The site on this DUF739 family protein mixes two kinds of chemistry. Nonpolar side chains lie across its helices and an adjoining loop, with acidic and basic groups close by, so a binder must cover an oily surface without stranding charges away from water. All structures and binding outcomes here come from computation, not from experiment.

The target sequence is: MTNTVRLNERIKKFGLKKGWIADRLHLSSYGFRRKLWNKSQFKAGEIKMLCELLGIVSLEEISGIFFNDDVDEKTT

The starting design, a 74-residue minibinder, is: SERLNKLLMAVLKLIKNGRPTFDAVVAALKRYLTPEQFDEVMREYRRQKAKRPGVPAGFVAVQVTINFVFRMLQ

The two are predicted to dock like this:
């Protein structure tokens, strides 16, 4: 699962447009939004590209953004 | 590529759950890689671990695995 909030904040920080990102991932804007909001999953190649575009380099950042199952992580 | 997707998610889960153990990473590698790919990753792990004696084996193994997955996916 993707942490939608963290990923959106990272995109905003880098000043990138979601449509441009979607194009770089070879996704329609709709396809990108589905993955962003966890209606579908990013593939490993898409994660690689996002990390390159958004400067995501540490293991903690990669896992915190792209493997987020912590609906209650803060409380437990 | 589906196998590589699953391998990436498995190792990211190990990071998220705290301290990945070497044995857990090796189990994931054996599950998703061919014997030839497994041997390649293990050779790189040994090289990287030798340079980093103070870094826990599980973390070195995860880093090597993610690097391998990213290199194999374009």
């Amino acid at each position: 699962m993707t942490n939608t909030v963290r990923l959106n904040e990272r995109i905003k920080k880098f000043g990138l447009k979601k449509g441009w990102i979607a194009d770089r991932l070879h996704l329609s804007s709709y396809g990108f939004r589905r993955k962003l909001w966890n209606k579908s999953q990013f593939k490993a190649g898409e994660i690689k590209m996002l990390c390159e575009l958004l400067g995501i380099v540490s293991l903690e950042e990669i896992s915190g953004i792209f493997f987020n199952d912590d609906v209650d992580e803060k409380t437990t | 590529s589906e196998r590589l997707n699953k391998l990436l998610m498995a190792v990211l889960k190990l990071i998220k759950n705290g301290r990945p153990t070497f044995d857990a990473v090796v189990a994931a590698l054996k599950r998703y890689l061919t014997p030839e790919q497994f041997d390649e990753v293990m050779r790189e792990y040994r090289r990287q671990k030798a340079k980093r004696p103070g870094v826990p084996a599980g973390f070195v193994a995860v880093q090597v695995t993610i690097n391998f997955v990213f290199r194999m996916l374009q």

The binder meets the target with its first and fourth helices. Each mutant is made from the current lead and compared with it, beginning with the starting design.

L12E places a carboxylate in the binder's first helix, where Leu12 rests against target Ile62, Ser63 and Phe67. Computed binding goes down sharply. No reliable bound arrangement emerges, probably because burying a charge among nonpolar groups is costly.

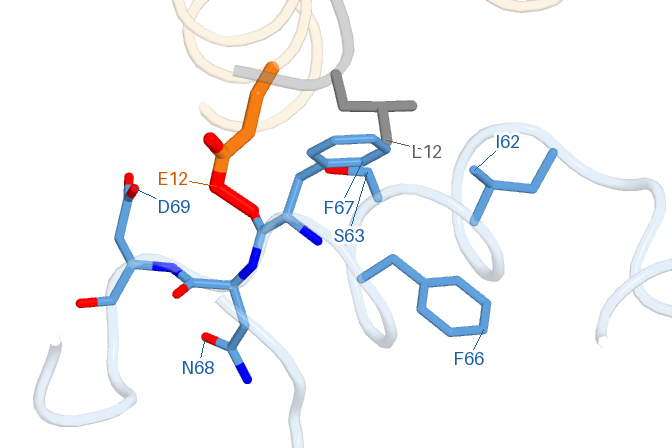
L12E is shown with the old side chain gray, the new one orange, and target residues including Ile62, Ser63 and Phe67 blue. Here and below, any dashes link polar atoms that lie close in one sampled model; the text counts only contacts that most of the models share.

I15F enlarges binder Ile15, a first-helix contact for target Leu59 and Ser63. The substitution is predicted to be neutral and is not kept. The ring retains both partners and reaches target Glu60, while binder Leu8 loses target Ile47, so gain and loss may cancel.

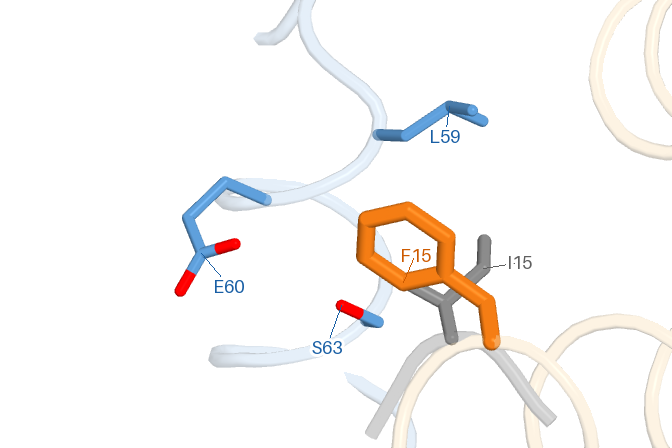
I15F appears beside target Leu59, Glu60 and Ser63.

K16R exchanges one cation for another at binder Lys16, which lies against target Phe67. Computed binding hardly moves, and lysine stays. Arginine touches the same ring, apparently doing the same job.

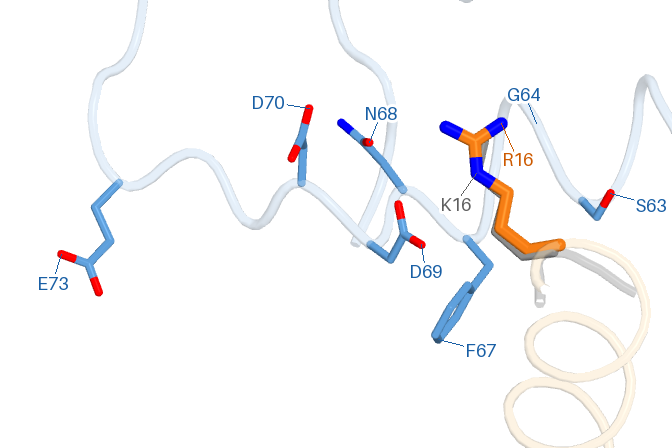
K16R is drawn with target Phe67, Asp69 and Asp70.

L12M/K13E puts methionine at binder Leu12, facing target Ile62, Ser63 and Phe67, and reverses the charge of binder Lys13, which also touches Phe67. The pair is predicted to be highly damaging. The binder's placement becomes uncertain. Either a poorer fit or a new acid near the target's acidic loop could be responsible.

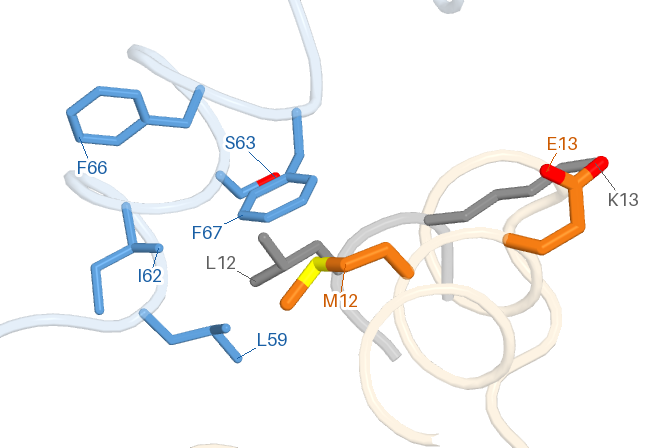
L12M/K13E is shown with target Ile62, Ser63 and Phe67.

N17R/F59R adds two arginines to the binder. Asn17, in the first helix, has no consistent partner, and Phe59, in the fourth, only grazes target Leu59. This mutant is predicted to strengthen binding greatly and becomes the current lead. Arg17 forms a salt bridge with target Asp69, and Arg59 with target Glu60. Charge complementarity is the likely reason, although neither substitution can be credited alone.

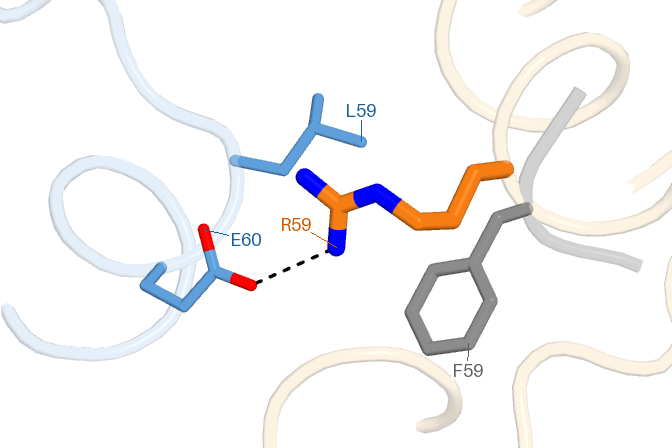
F59R appears beside target Leu59 and Glu60.

K16V puts a short, branched hydrocarbon where binder Lys16 meets target Phe67. It is predicted to weaken binding. Valine touches target Ser63, Phe67 and Asp69, but may crowd polar groups to which it cannot offer a hydrogen bond.

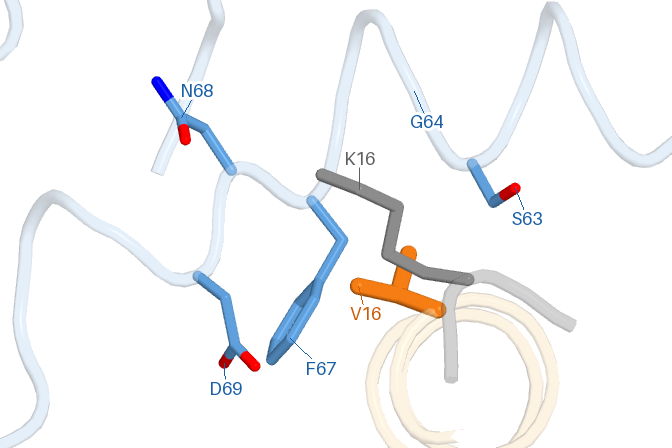
K16V is drawn with target Ser63, Phe67 and Asp69.

M9I/R17Y alters binder Met9, which brushes target Ile47, Phe66 and Phe67, and binder Arg17, which pairs with target Asp69. Computed binding falls steeply, and the complex cannot be modelled with confidence. Tyrosine cannot supply the salt bridge, but branching at position 9 could also contribute.

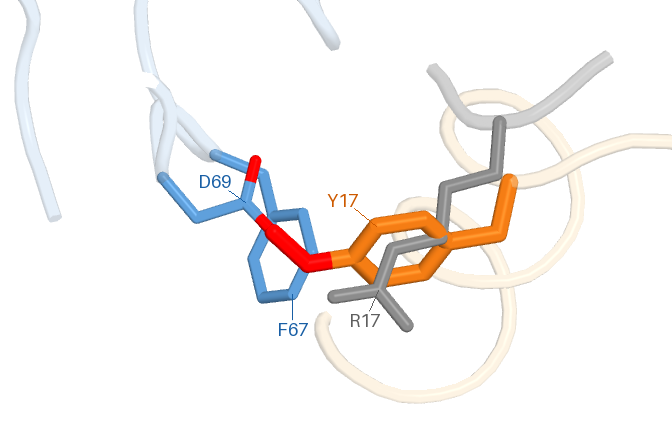
R17Y is shown with target Phe67 and Asp69.

N5D introduces a charge early in the first helix, where binder Asn5 hydrogen-bonds to the backbone of target Ala44. The substitution is predicted to be advantageous and is carried forward. Asp5 keeps that bond and adds contact with target Lys43. Attraction between their opposite charges plausibly helps, though no salt bridge is seen.

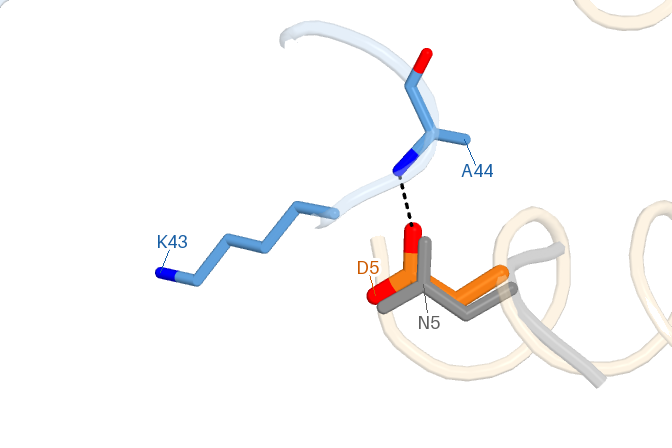
N5D appears beside target Lys43 and Ala44.

K16T shortens binder Lys16, which in the current lead both touches target Phe67 and forms a salt bridge with target Asp70. It is predicted to be tolerated, with no gain, so the lead stands. Threonine hydrogen-bonds to the target backbone at Ser63 and Phe67 and sits against Phe67 and Asp69, which may compensate for the missing ion pair.

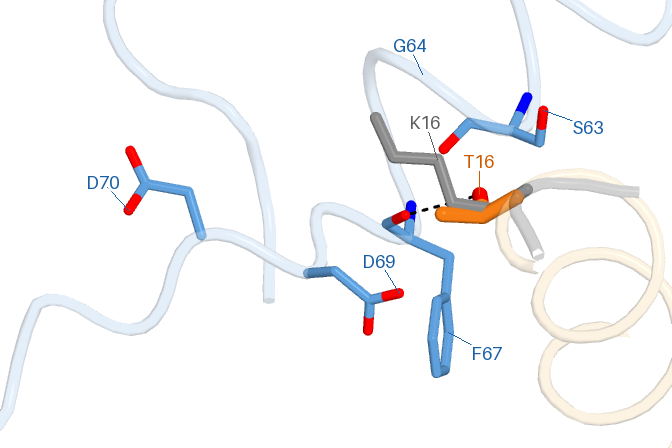
K16T is drawn with target Ser63, Phe67, Asp69 and Asp70.

L12P/I66V changes binder Leu12, seated on target Ile62, Ser63 and Phe67, and trims binder Ile66, a fourth-helix residue in marginal contact with target Leu59. The mutant is predicted to be severely deleterious. It has no dependable docked structure. Proline's tendency to break helices is the natural suspect, but its effect is not isolated.

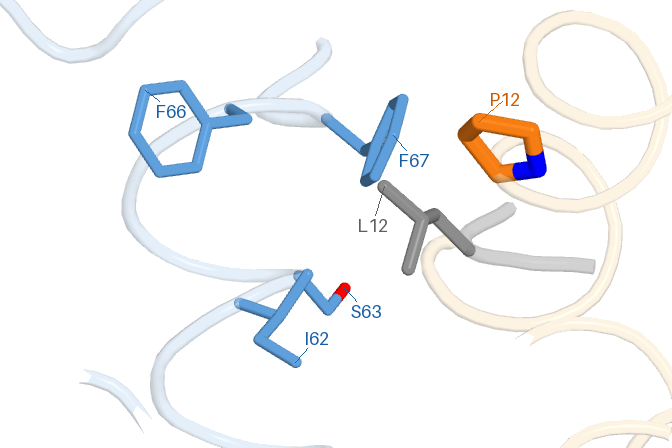
L12P is shown with target Ile62, Ser63, Phe66 and Phe67.

K16M swaps binder Lys16, the partner of target Phe67 and Asp70, for an uncharged chain of similar shape. Computed binding goes down a long way. Methionine lies along target Ser63, Gly64 and Phe67 without the salt bridge. Unlike threonine, it makes no polar bonds in exchange, which may explain the difference.

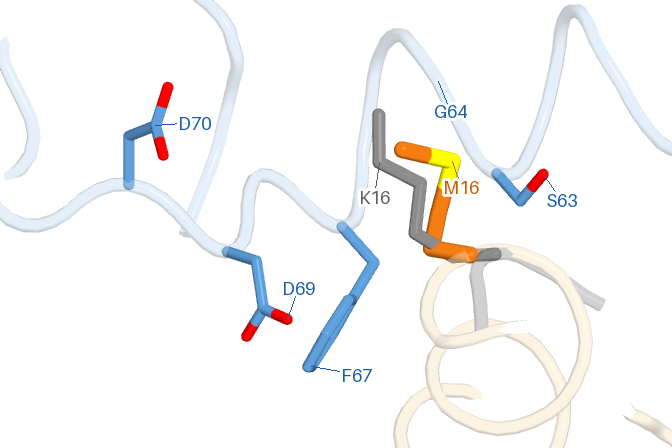
K16M appears with target Ser63, Gly64, Phe67 and Asp70.

L8W brings a large ring to the first helix, where binder Leu8 contacts target Ala44 and Ile47. It is predicted to weaken binding markedly. Tryptophan keeps both partners, but binder Asp5 loses its hydrogen bond to target Ala44, Leu12 its contact with target Ser63, and Arg17 its salt bridge to target Asp69. The extra bulk seems to unseat the helix along its length.

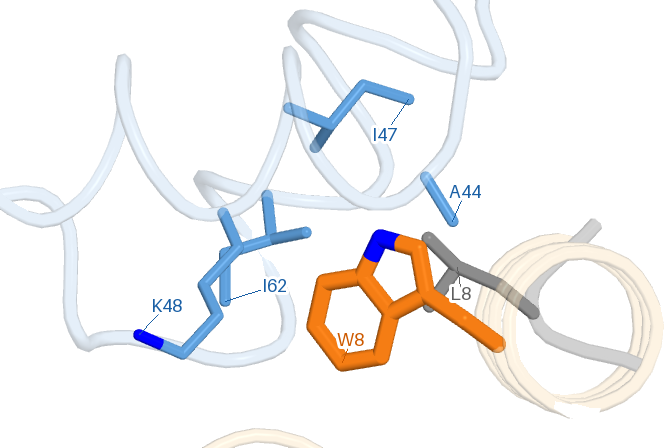
L8W is drawn with target Ala44, Ile47, Lys48 and Ile62.

L73A cuts back binder Leu73, which meets target Ala44 and Gly45 from the end of the fourth helix. Computed binding goes up, making this mutant the current lead. Alanine retains only the Ala44 contact. It might relieve crowding, but the contacts themselves do not explain the gain.

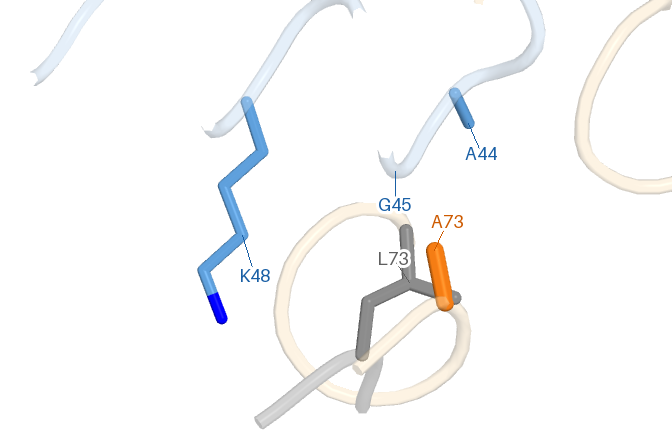
L73A is shown with target Ala44, Gly45 and Lys48.

L8Y sets a phenol in place of binder Leu8, against target Ala44 and Ile47. The substitution is predicted to be very damaging. The binder has no well-defined position, suggesting that tyrosine, like tryptophan, is too large here.

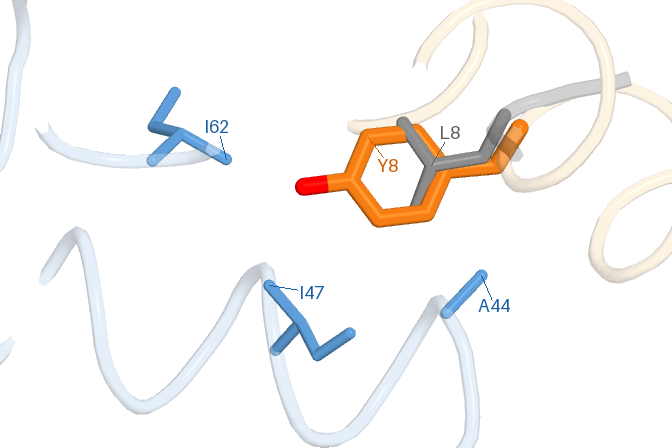
L8Y appears beside target Ala44, Ile47 and Ile62.

L8V presents a smaller side chain to the same two target residues. It is predicted to weaken binding. Valine reaches Ala44 but not Ile47, and binder Leu12 loses a contact that it makes with target Phe66 in the current lead. Valine is probably too short to fill the space.

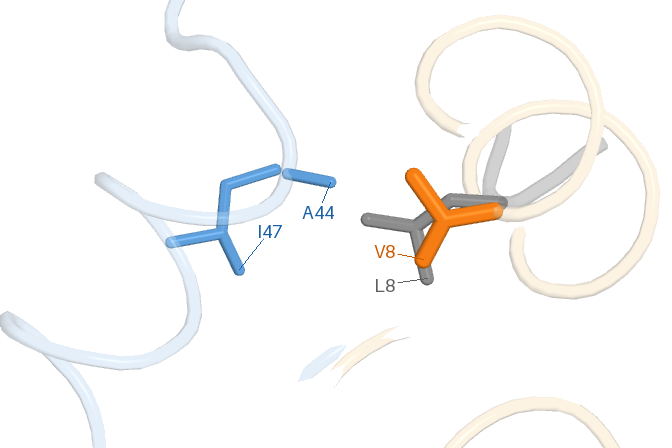
L8V is drawn with target Ala44 and Ile47.

D5N/M9G neutralizes binder Asp5, which engages target Lys43 and the Ala44 backbone, and removes the side chain of binder Met9, which skims target Ile47, Phe66 and Phe67. Computed binding drops heavily. Asn5 keeps both contacts, Gly9 only grazes Phe67, and binder Leu12 loses Phe66. Undoing N5D probably costs something, and glycine may loosen the helix, but their shares are unknown.

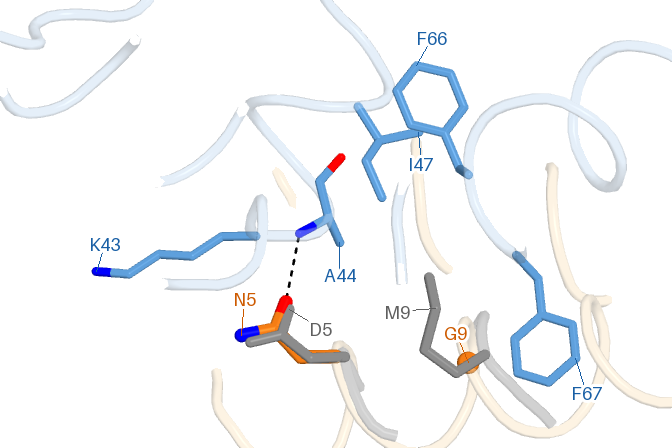
D5N/M9G is shown with target Lys43, Ala44, Ile47, Phe66 and Phe67.

K16R returns in the current lead, where binder Lys16 engages target Asp70 as well as Phe67. It is again predicted to be neutral and is not adopted. Arginine lies against target Ser63, Gly64 and Phe67 with no salt bridge, suggesting that this ion pair is dispensable if the residue stays polar.

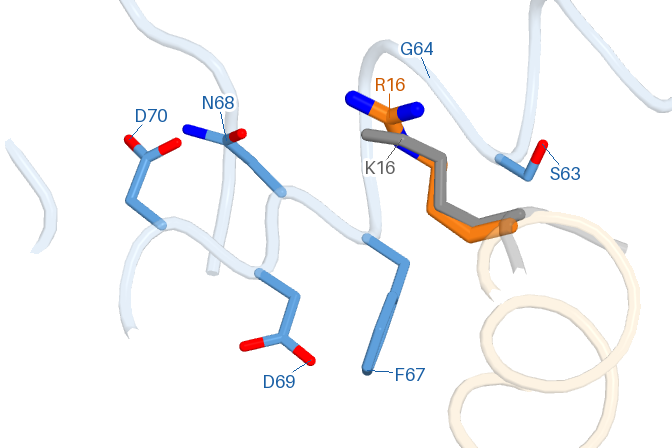
K16R appears with target Ser63, Gly64, Phe67 and Asp70.

L8E/A73E puts acids at binder Leu8, which touches target Ala44 and Ile47, and binder Ala73, which also touches Ala44. The pair is predicted to be strongly deleterious. No convincing complex results, perhaps because one or both carboxylates would have to shed water against a nonpolar surface.

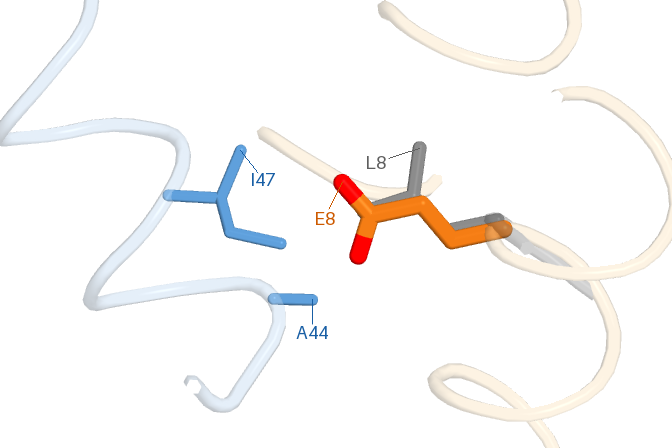
L8E is overlaid on the lead's pose, beside target Ala44 and Ile47.

L12Q/K13V places an amide at binder Leu12, now against target Ile62, Ser63 and Phe66, and a branched residue at binder Lys13, against target Phe67. Computed binding is far lower, and the binding mode is unresolved. Glutamine may be too polar for this patch, and valine may suit the helix poorly, but the effects cannot be separated.

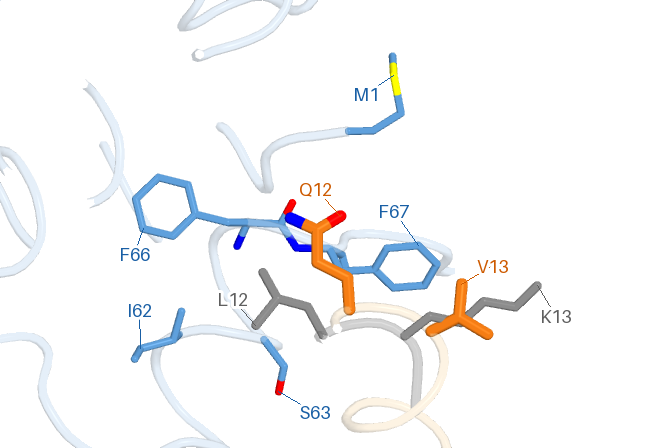
L12Q/K13V is overlaid on the lead's pose, with target Ile62, Ser63, Phe66 and Phe67.

The best design of the series carries N5D/N17R/F59R/L73A. It is predicted to bind far more strongly than the starting design, and its interface is modelled with confidence.

Its sequence is: SERLDKLLMAVLKLIKRGRPTFDAVVAALKRYLTPEQFDEVMREYRRQKAKRPGVPAGRVAVQVTINFVFRMAQ

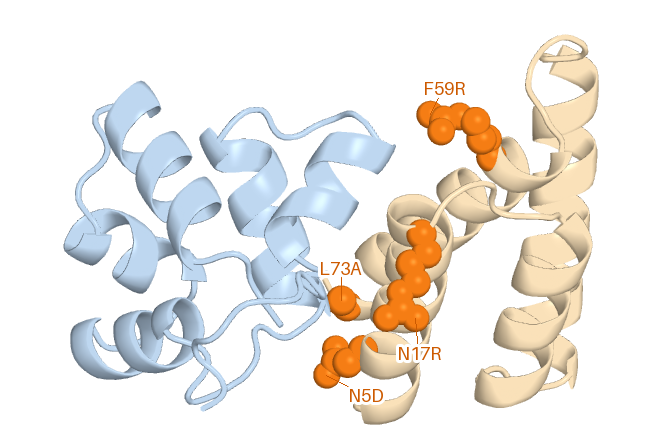
The whole final complex has the target pale blue, the binder pale orange, and side chains that differ from the start as orange spheres.

The predictions favor an aliphatic center on the binder's first helix: Leu8 against target Ala44 and Ile47, Leu12 against target Ile62, Ser63 and Phe66, and Ile15, where phenylalanine also fits, against target Leu59 and Ser63. Binder Lys13 and Lys16 cover target Phe67, and position 16 does best with a polar residue, whether lysine, arginine or threonine. On the fourth helix, binder Val62 meets target Leu59, binder Phe70 meets target Ile47 and Lys48, and alanine is preferred to leucine at position 73.

Around that center, the predictions favor complementary charges: binder Asp5 near target Lys43, and binder Arg17 and Arg59, introduced together, opposite target Asp69 and Glu60. They argue against aromatic or shorter residues at binder position 8 and nonpolar ones at 16. Every mutant that replaces binder Leu12 or Met9 is predicted to bind much more weakly. Only L12E isolates such an effect, but keeping both residues, and keeping charge out of the center, is the choice the predictions best support.